# An antibody Fv against peroxisomal protein 2

The binder covers a largely helical surface of peroxisomal protein 2 from *Schizosaccharomyces pombe*, where arginines and lysines lie among nonpolar side chains and neighboring loops.

Target sequence: MTHNTMLQRFNGLLEPTHLYIVSVVAYSACNRPDKISGIAKEAMEHVGPSIYPKLREALVKSSPLVGFPRTINSLREMTTNIPPPFPDEFARAADADIDTGKRGKIYFEKTYGKVTQRVLRSMQSSSLDLANIALDYAYGKVLSFNEVVSPLETSLMIIAALVPQDVNPQLRGHLKGALNHGATKEQVMSARNIALEISKECGIQFKGDIETL

Starting Fv: VH: EVQLVQSGAEVKKPGSSVKVSCKASGGTFSDYAISWVRQAPGQGLEWMGVIIPIFGTANYAQKFQGRVTITADESTSTAYMELSSLRSEDTAVYYCARDLWFGEDAFDIWGQGTLVTVSS VL: NFMLTQPHSVSESPGKTVTISCTRSSGSIADNYVQWYQQRPGSAPTTVIYEDNQRPSGVPDRFSGSIDSSSNSASLTISGLKTEDEADYYCQSYDSSNHEWVFGGGTKLTVL

The two are predicted to dock like this:
């Protein structure tokens, strides 16, 4: 009763696996790697050791959004404070046999639907290279790999990574994109609200209201 | 509550320029784009261009390329549209509209319009 | 580089239903979302339908939007017509090839 576990704190907002994915990524994006091992320990106690590789993959997948330095520190906190229950592996080893650029394009198109070309044009108008890097690297190699963390779980993770960064235009696209990947409106809003509460706890200052559906 | 308030009506001579302002209140200015749309008397709506403050870039309809300049001042939450080398055919009401550019296709908030009359 | 063609005018009696068409000249109407705007005389346009079939808050549910790929057109349907619905209506869609917004020519709705 005296512990304020993530499960107690956010009771009923998300199923436990989704809650723990959103939580570790939100704290990582807030530059609070010190919070992650406690959450991972809670997750393993409640869900079991099989959640550990999911949380690791969610943090890895967050790296194009959160940045490598914060992601590295977050993963280190997890591994140094909790012995991994399984050997680490190259999760994307089979990607050597496929066209990840095409996979990423399909994933990007599903995320944005009919607004895909407008979004792509906007990125290209700032930098052709950045638009290509986003498609080939962020979507192709990272986000569109869904063998460990599903498209729905990935979309909730993206929301958790973006809320602390105060980037409403990108968040708006991914709130709607999460619906396209099979999330319910309730799941999307819960992920957004959990990340917002974590951001406030971490002292994040926002320019204005954070986007909703 | 977001509102777009435009500058007042103008009367211009052919060959001159006009600069119309569009001040946004409410919301976060940099989170949205501002599109400009004009309407000649008795005619339909015609898109002129957009400013996307998060990218600091403007895109123009091909018809207006070279004559229109769209800018934004984030510190005052104001967008501007300047049309040069005015002709009588440029007599129109000029609207700004909030464009949700990322993630949604909608012009959800429109300014009240600014009449520009180009008289010979 | 496409055009959106609307009938110049339509009319119908109060309480009845009207449909305003918006036909795309090249490429598929389904490739890009369609919006609908209402403009009363002397007023700025307001959005009545966005993203094919979505209503902004405050727009009555008697306004609906649809897409017909076989005729390459979008439609605005207004049921239970009221005299306050008398206005000009414009469809709009994005031209991905030229990176421009395209408006239809407009339809004057008269409620007799």
């Amino acid at each position: 009763m005296t512990h304020n576990t993530m499960l107690q704190r956010f009771n009923g907002l998300l199923e436990p696996t989704h809650l723990y994915i959103v939580s570790v990524v939100a704290y990582s994006a807030c530059n609070r790697p010190d919070k992650i091992s406690g959450i991972a320990k809670e997750a393993m106690e409640h869900v079991g050791p099989s959640i550990y590789p999911k949380l690791r993959e969610a943090l890895v997948k967050s790296s194009p959004l959160v940045g490598f330095p914060r992601t590295i520190n977050s993963l280190r906190e997890m591994t140094t404070n909790i012995p991994p229950p399984f050997p680490d592996e190259f999760a994307r080893a089979a990607d050597a046999d496929i066209d990840t650029g095409k996979r990423g394009k399909i994933y990007f198109e599903k995320t944005y639907g009919k607004v895909t070309q407008r979004v792509l044009r906007s990125m290209q108008s700032s930098s052709l290279d950045l638009a290509n890097i986003a498609l080939d690297y962020a979507y192709g190699k990272v986000l569109s790999f869904n063998e460990v963390v599903s498209p729905l779980e990935t979309s909730l993770m993206i929301i958790a990574a973006l809320v602390p960064q105060d980037v409403n235009p990108q968040l708006r696209g991914h709130l709607k994109g999460a619906l396209n990947h099979g999330a319910t409106k309730e799941q999307v809003m819960s992920a957004r609200n959990i990340a917002l509460e974590i951001s406030k706890e971490c002292g994040i200052q926002f320019k204005g209201d954070i986007e909703t559906l | 509550e977001v509102q777009l308030v435009q500058s007042g009506a103008e009367v211009k001579k052919p060959g001159s320029s006009v600069k119309v302002s569009c001040k946004a209140s409410g919301g976060t200015f940099s989170d949205y784009a501002i599109s400009w749309v004009r309407q000649a008397p008795g005619q339909g709506l015609e898109w002129m261009g957009v400013i996307i403050p998060i990218f600091g870039t403007a895109n123009y309809a091909q018809k207006f390329q070279g004559r229109v300049t769209i800018t934004a001042d984030e510190s005052t939450s104001t967008a501007y549209m300047e049309l040069s080398s005015l002709r009588s055919e440029d007599t129109a009401v000029y609207y700004c509209a909030r464009d949700l550019w990322f993630g949604e296709d909608a012009f959800d908030i429109w300014g009240q319009g600014t009449l520009v009359t180009v008289s010979s | 580089n496409f055009m959106l063609t609307q009938p110049h005018s339509v009319s119908e009696s109060p309480g009845k239903t009207v449909t305003i068409s918006c036909t795309r000249s090249s490429g598929s109407i389904a490739d890009n979302y369609v919006q609908w705007y209402q403009q009363r005389p002397g007023s700025a346009p307001t959005t009545v339908i966005y993203e094919d079939n979505q209503r902004p808050s405050g727009v009555p549910d008697r306004f609906s939007g649809s897409i017909d790929s076989s005729s390459n057109s979008a439609s605005l349907t207004i049921s239970g017509l009221k005299t306050e619905d008398e206005a000009d209506y414009y469809c709009q869609s994005y031209d991905s090839s030229n990176h421009e917004w395209v408006f239809g020519g407009g339809t004057k709705l008269t409620v007799l």

Heavy- and light-chain residues carry the prefixes H: and L:, and target residues have none. Numbering is sequential along each chain. Every structure, gain, loss and tie described here is computed, not measured. Each mutant is compared with its parent, the best design so far.

## H:threonine 57 to alanine, H:alanine 106 to tyrosine, H:isoleucine 109 to tyrosine

Under these substitutions, predicted affinity holds steady. H:Thr57 only grazes Ser125, so alanine gives up little, and the other two positions make no lasting target contact before or after. The parent stays.

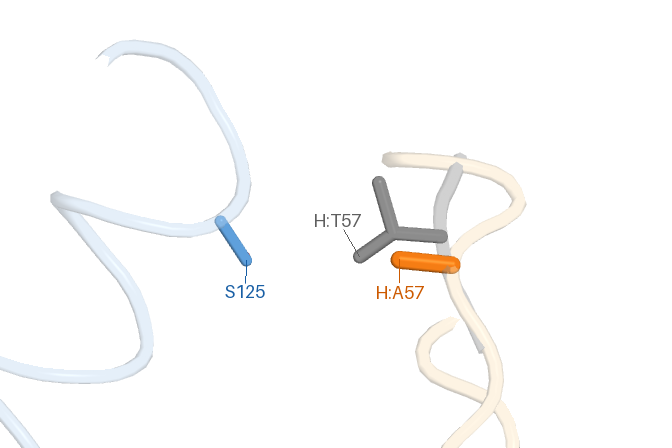
H:threonine 57 to alanine near Ser125, with the old side chain gray, the new one orange and the target blue. In every panel, a dashed line is a polar contact in that particular model; the text follows the consensus of the predictions, so the two can differ.

## H:phenylalanine 102 to methionine, H:aspartate 105 to valine, L:tyrosine 33 to aspartate, L:tryptophan 101 to glutamine

This set is a probable impairment, and a large one. In the parent, H:Phe102 rests against Val119 and Pro169, L:Tyr33 against Lys114 and Val115, and L:Trp101 against Arg118, which also forms a salt bridge with H:Asp105.

The mutant cannot be placed reliably on the target and is dropped. Stripping away aromatic surface and a charge pair plausibly explains this, though no single substitution can be blamed.

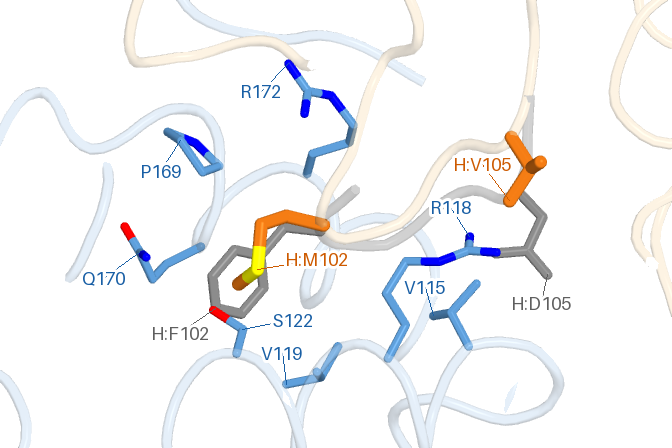
H:phenylalanine 102 to methionine and H:aspartate 105 to valine, with Val115, Arg118, Val119 and Pro169.

## H:threonine 28 to arginine, H:glycine 103 to serine, H:alanine 106 to tyrosine, H:isoleucine 109 to tyrosine

Against the parent, this mutant ranks slightly higher for predicted binding. In CDR-H1, H:Arg28 keeps threonine's contact with Lys207, adds Gly208 and reaches Asp166 to form a salt bridge. In CDR-H3, H:Ser103 hydrogen-bonds to Arg172, where glycine only skimmed the surface.

Either could supply the gain, while the tyrosines still make no steady contact. All four substitutions carry forward.

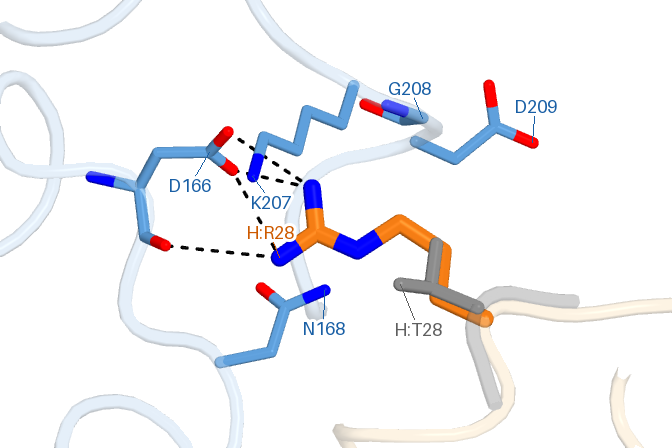
H:threonine 28 to arginine, with Asp166, Lys207 and Gly208.

## H:serine 103 to glycine, L:histidine 99 to tyrosine

This pair likely makes the binder neither tighter nor looser. Glycine gives up the hydrogen bond to Arg172, and L:Tyr99 in CDR-L3 still lies against Arg121 but loses histidine's hydrogen bond. New packing elsewhere, including H:Glu104 against Arg172, may compensate. The parent is kept.

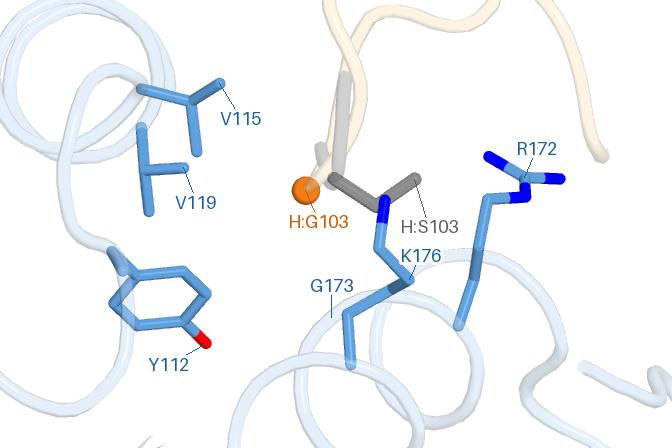
H:serine 103 to glycine, with Val115, Val119, Arg172 and Gly173.

## H:glutamate 104 to tryptophan

This mutant is predicted to perform on par with the parent. A salt bridge to Lys176 gives way to ring packing against Lys176 and Leu213. Hydrogen bonds appear elsewhere, but H:Trp101 and H:Phe102 lose contact with Pro169 and Gln170, respectively. The exchanges seem to cancel, and tryptophan is not adopted.

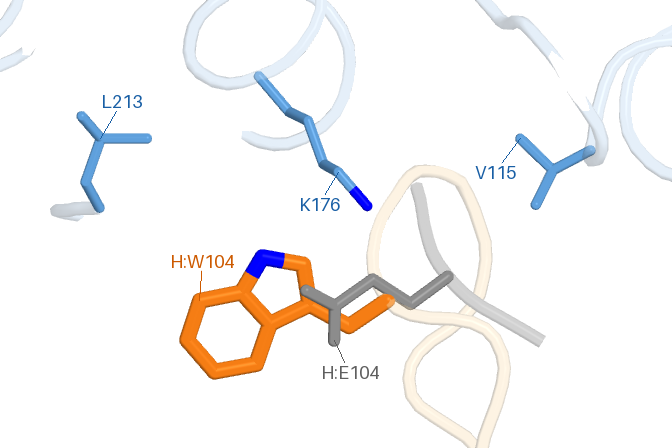
H:glutamate 104 to tryptophan, with Lys176 and Leu213.

## H:phenylalanine 55 to leucine, H:serine 103 to glycine

These substitutions yield a binder modelled as equivalent to the parent. Leucine loosens the CDR-H2 contact with Ser122, and glycine again loses serine's bond to Arg172. H:Leu100 and H:Phe102 engage that arginine instead, which may make the serine dispensable. Neither change is kept.

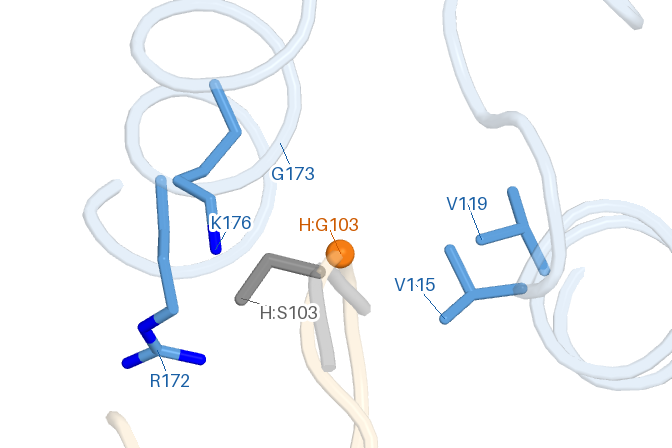
H:serine 103 to glycine, with Arg172, Gly173 and Lys176.

## H:serine 103 to glycine, H:glutamate 104 to tyrosine

With this pair, predicted affinity goes up. Serine's bond to Arg172 and glutamate's salt bridge to Lys176 disappear, but H:Tyr104 lies against both target residues and H:Gly103 makes a backbone hydrogen bond to Lys176.

Long basic side chains offer a ring useful packing surface. Glycine brought no gain in its earlier pairings, which points toward tyrosine, although the two may cooperate. Both enter the parent.

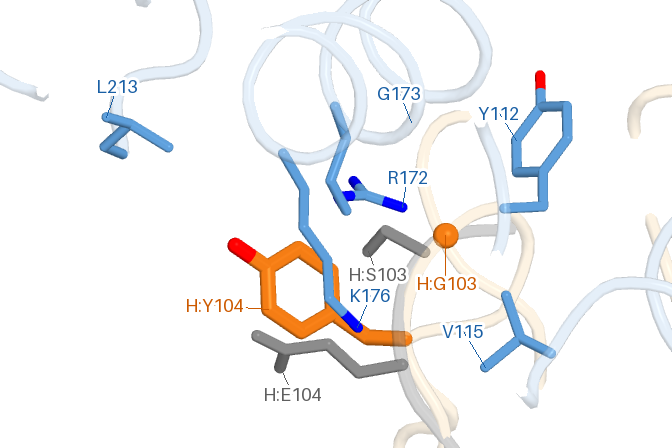
H:serine 103 to glycine and H:glutamate 104 to tyrosine, with Arg172 and Lys176.

## H:threonine 57 to alanine, H:tryptophan 101 to tyrosine, H:phenylalanine 102 to tryptophan

Together these are a probable improvement. H:Trp102 keeps phenylalanine's contacts with Tyr112, Val119, Pro169 and Gln170, extends to Ser122 and Met123, and hydrogen-bonds to Tyr112. H:Tyr101 still meets Pro169 but loses a backbone bond to Arg172, while H:Ala57, like threonine, only brushes Ser125.

The larger ring of H:Trp102, with its NH donor, is the likeliest cause, though it is not tested alone. All three carry forward.

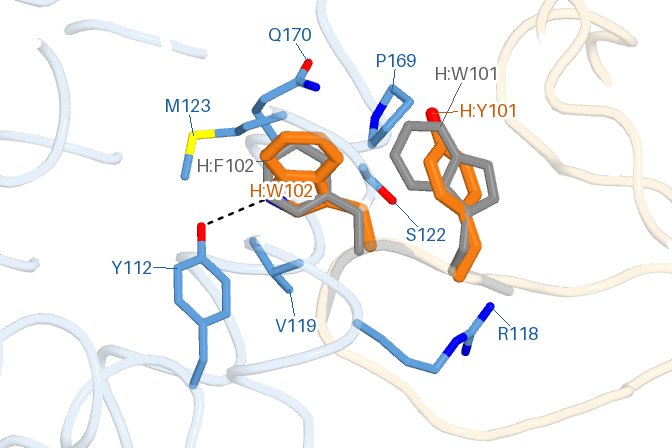
H:phenylalanine 102 to tryptophan and H:tryptophan 101 to tyrosine, with Tyr112, Val119, Met123 and Pro169.

## H:phenylalanine 55 to serine, H:alanine 57 to threonine

This mutant ranks level with the parent for computed binding. Serine loses phenylalanine's faint contact with Ser122 and Ser126, and threonine merely skims Ser125 and Ser126. This edge of CDR-H2 appears to contribute little, and the parent stands.

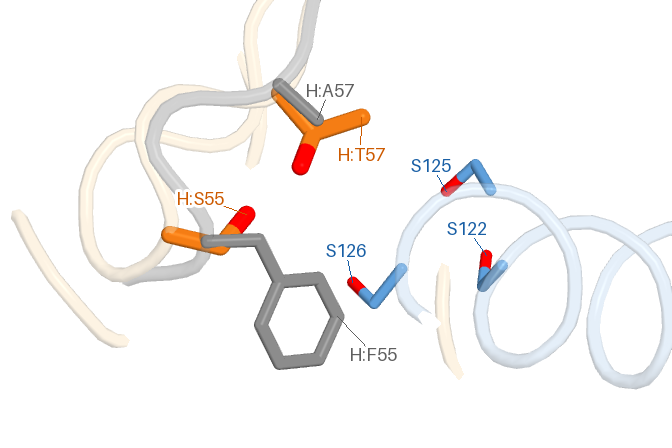
H:alanine 57 to threonine and H:phenylalanine 55 to serine, with Ser122, Ser125 and Ser126.

## H:isoleucine 52 to tyrosine, H:phenylalanine 55 to glycine, H:aspartate 105 to glutamine

These changes are expected to leave binding neither tighter nor looser. H:Gln105 trades the Arg118 salt bridge for packing against Val115 and Arg118, H:Gly55 loses touch with the target, and H:Trp102 loses its bond to Tyr112. H:Tyr52, replacing an isoleucine that grazed Ser122, hydrogen-bonds to Arg118 and may help offset the losses. None is retained.

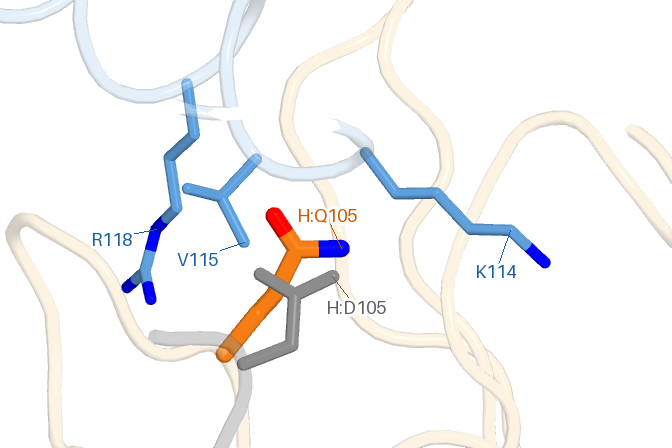
H:aspartate 105 to glutamine, with Val115 and Arg118.

## H:glycine 27 to tyrosine, L:asparagine 32 to histidine

As modelled, this mutant performs about as well as the parent. Neither H:Gly27 nor its replacement holds a target contact, and histidine in CDR-L1 brushes Lys114 just as asparagine does. The parent is unchanged.

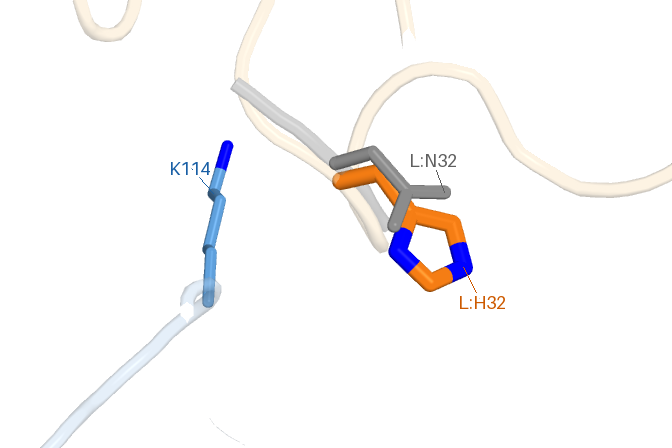
L:asparagine 32 to histidine beside Lys114.

## H:phenylalanine 55 to glycine

Alone, this substitution yields a slightly tighter predicted binder. The ring's glancing contacts with Ser122 and Ser126 vanish, as does the packing of H:Trp102 against Tyr112, so the contacts do not explain the gain. Glycine carries forward.

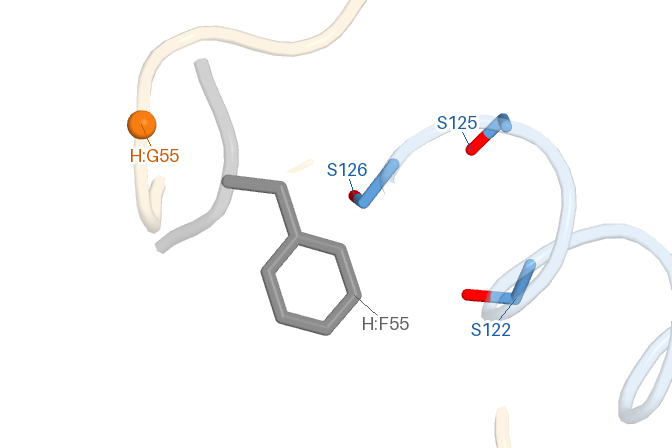
H:phenylalanine 55 to glycine, with Ser122, Ser125 and Ser126.

## H:glycine 103 to glutamate, L:histidine 99 to tryptophan

Under this pair, predicted affinity falls sharply. H:Glu103 lies against Arg172 and Lys176, but loses glycine's backbone bond and brings its negative charge close to Glu211. H:Tyr32 and H:Leu100 both let go of Arg172, and L:Trp99 touches Arg121 without histidine's hydrogen bond.

Tyrosine lost that same bond in an earlier, neutral mutant, so repulsion and crowding around H:Glu103 seem the likelier cause. Both substitutions are discarded.

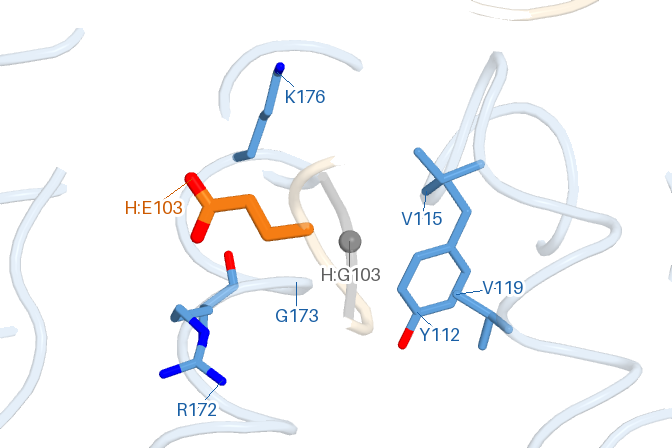
H:glycine 103 to glutamate, with Arg172, Gly173 and Lys176.

## H:arginine 28 to serine, H:glycine 55 to phenylalanine, H:alanine 57 to threonine

This combination is a probable impairment. The short H:Ser28 loses both the Asp166 salt bridge and the Lys207 contact, while H:Phe55 and H:Thr57 regain only light touches around Ser125. Losing arginine plausibly matters most, though restoring phenylalanine may also cost a little. The parent stays.

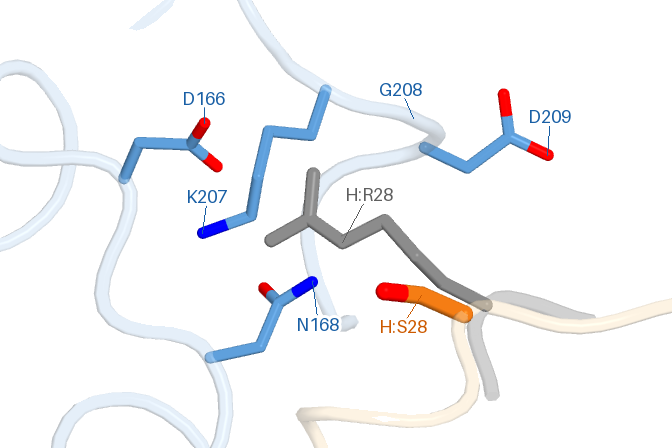
H:arginine 28 to serine, with Asp166 and Lys207.

## The resulting design and what the target favors

The best design overall is the mutant made by H:phenylalanine 55 to glycine alone, and it is predicted to bind far better than the starting Fv. Its accumulated changes are H:Arg28, H:Gly55, H:Ala57, H:Tyr101, H:Trp102, H:Tyr104, H:Tyr106 and H:Tyr109.

Final Fv: VH: EVQLVQSGAEVKKPGSSVKVSCKASGGRFSDYAISWVRQAPGQGLEWMGVIIPIGGAANYAQKFQGRVTITADESTSTAYMELSSLRSEDTAVYYCARDLYWGYDYFDYWGQGTLVTVSS VL: NFMLTQPHSVSESPGKTVTISCTRSSGSIADNYVQWYQQRPGSAPTTVIYEDNQRPSGVPDRFSGSIDSSSNSASLTISGLKTEDEADYYCQSYDSSNHEWVFGGGTKLTVL

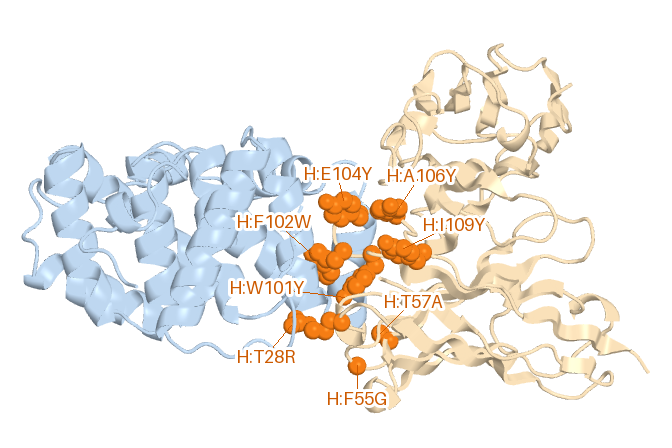
The final complex, with the target pale blue, the binder pale orange and side chains that differ from the start as orange spheres.

The predictions favor an aromatic CDR-H3: H:Trp102 among Tyr112, Val119, Met123 and Pro169, H:Tyr101 on Pro169, and H:Tyr104 across Arg172 and Lys176, next to a small H:Gly103. At the rim, they favor a long cation, H:Arg28, reaching Asp166, and slightly prefer the absence of a side chain at H:Gly55.

The favored design also keeps acidic partners for the target's basic residues: H:Asp99 and H:Asp105 for Arg118, L:Glu51 for Lys176, and L:Asp52 for Lys114. Only H:Asp105 is varied, and glutamine is tolerated there in a mutant that also carries H:Tyr52.

The predictions argue against an acid at H:103, near Glu211, and against removing the rings at H:102, L:33 and L:101 together with the H:Asp105 charge. Extra bulk at positions that scarcely reach the target shows no clear benefit.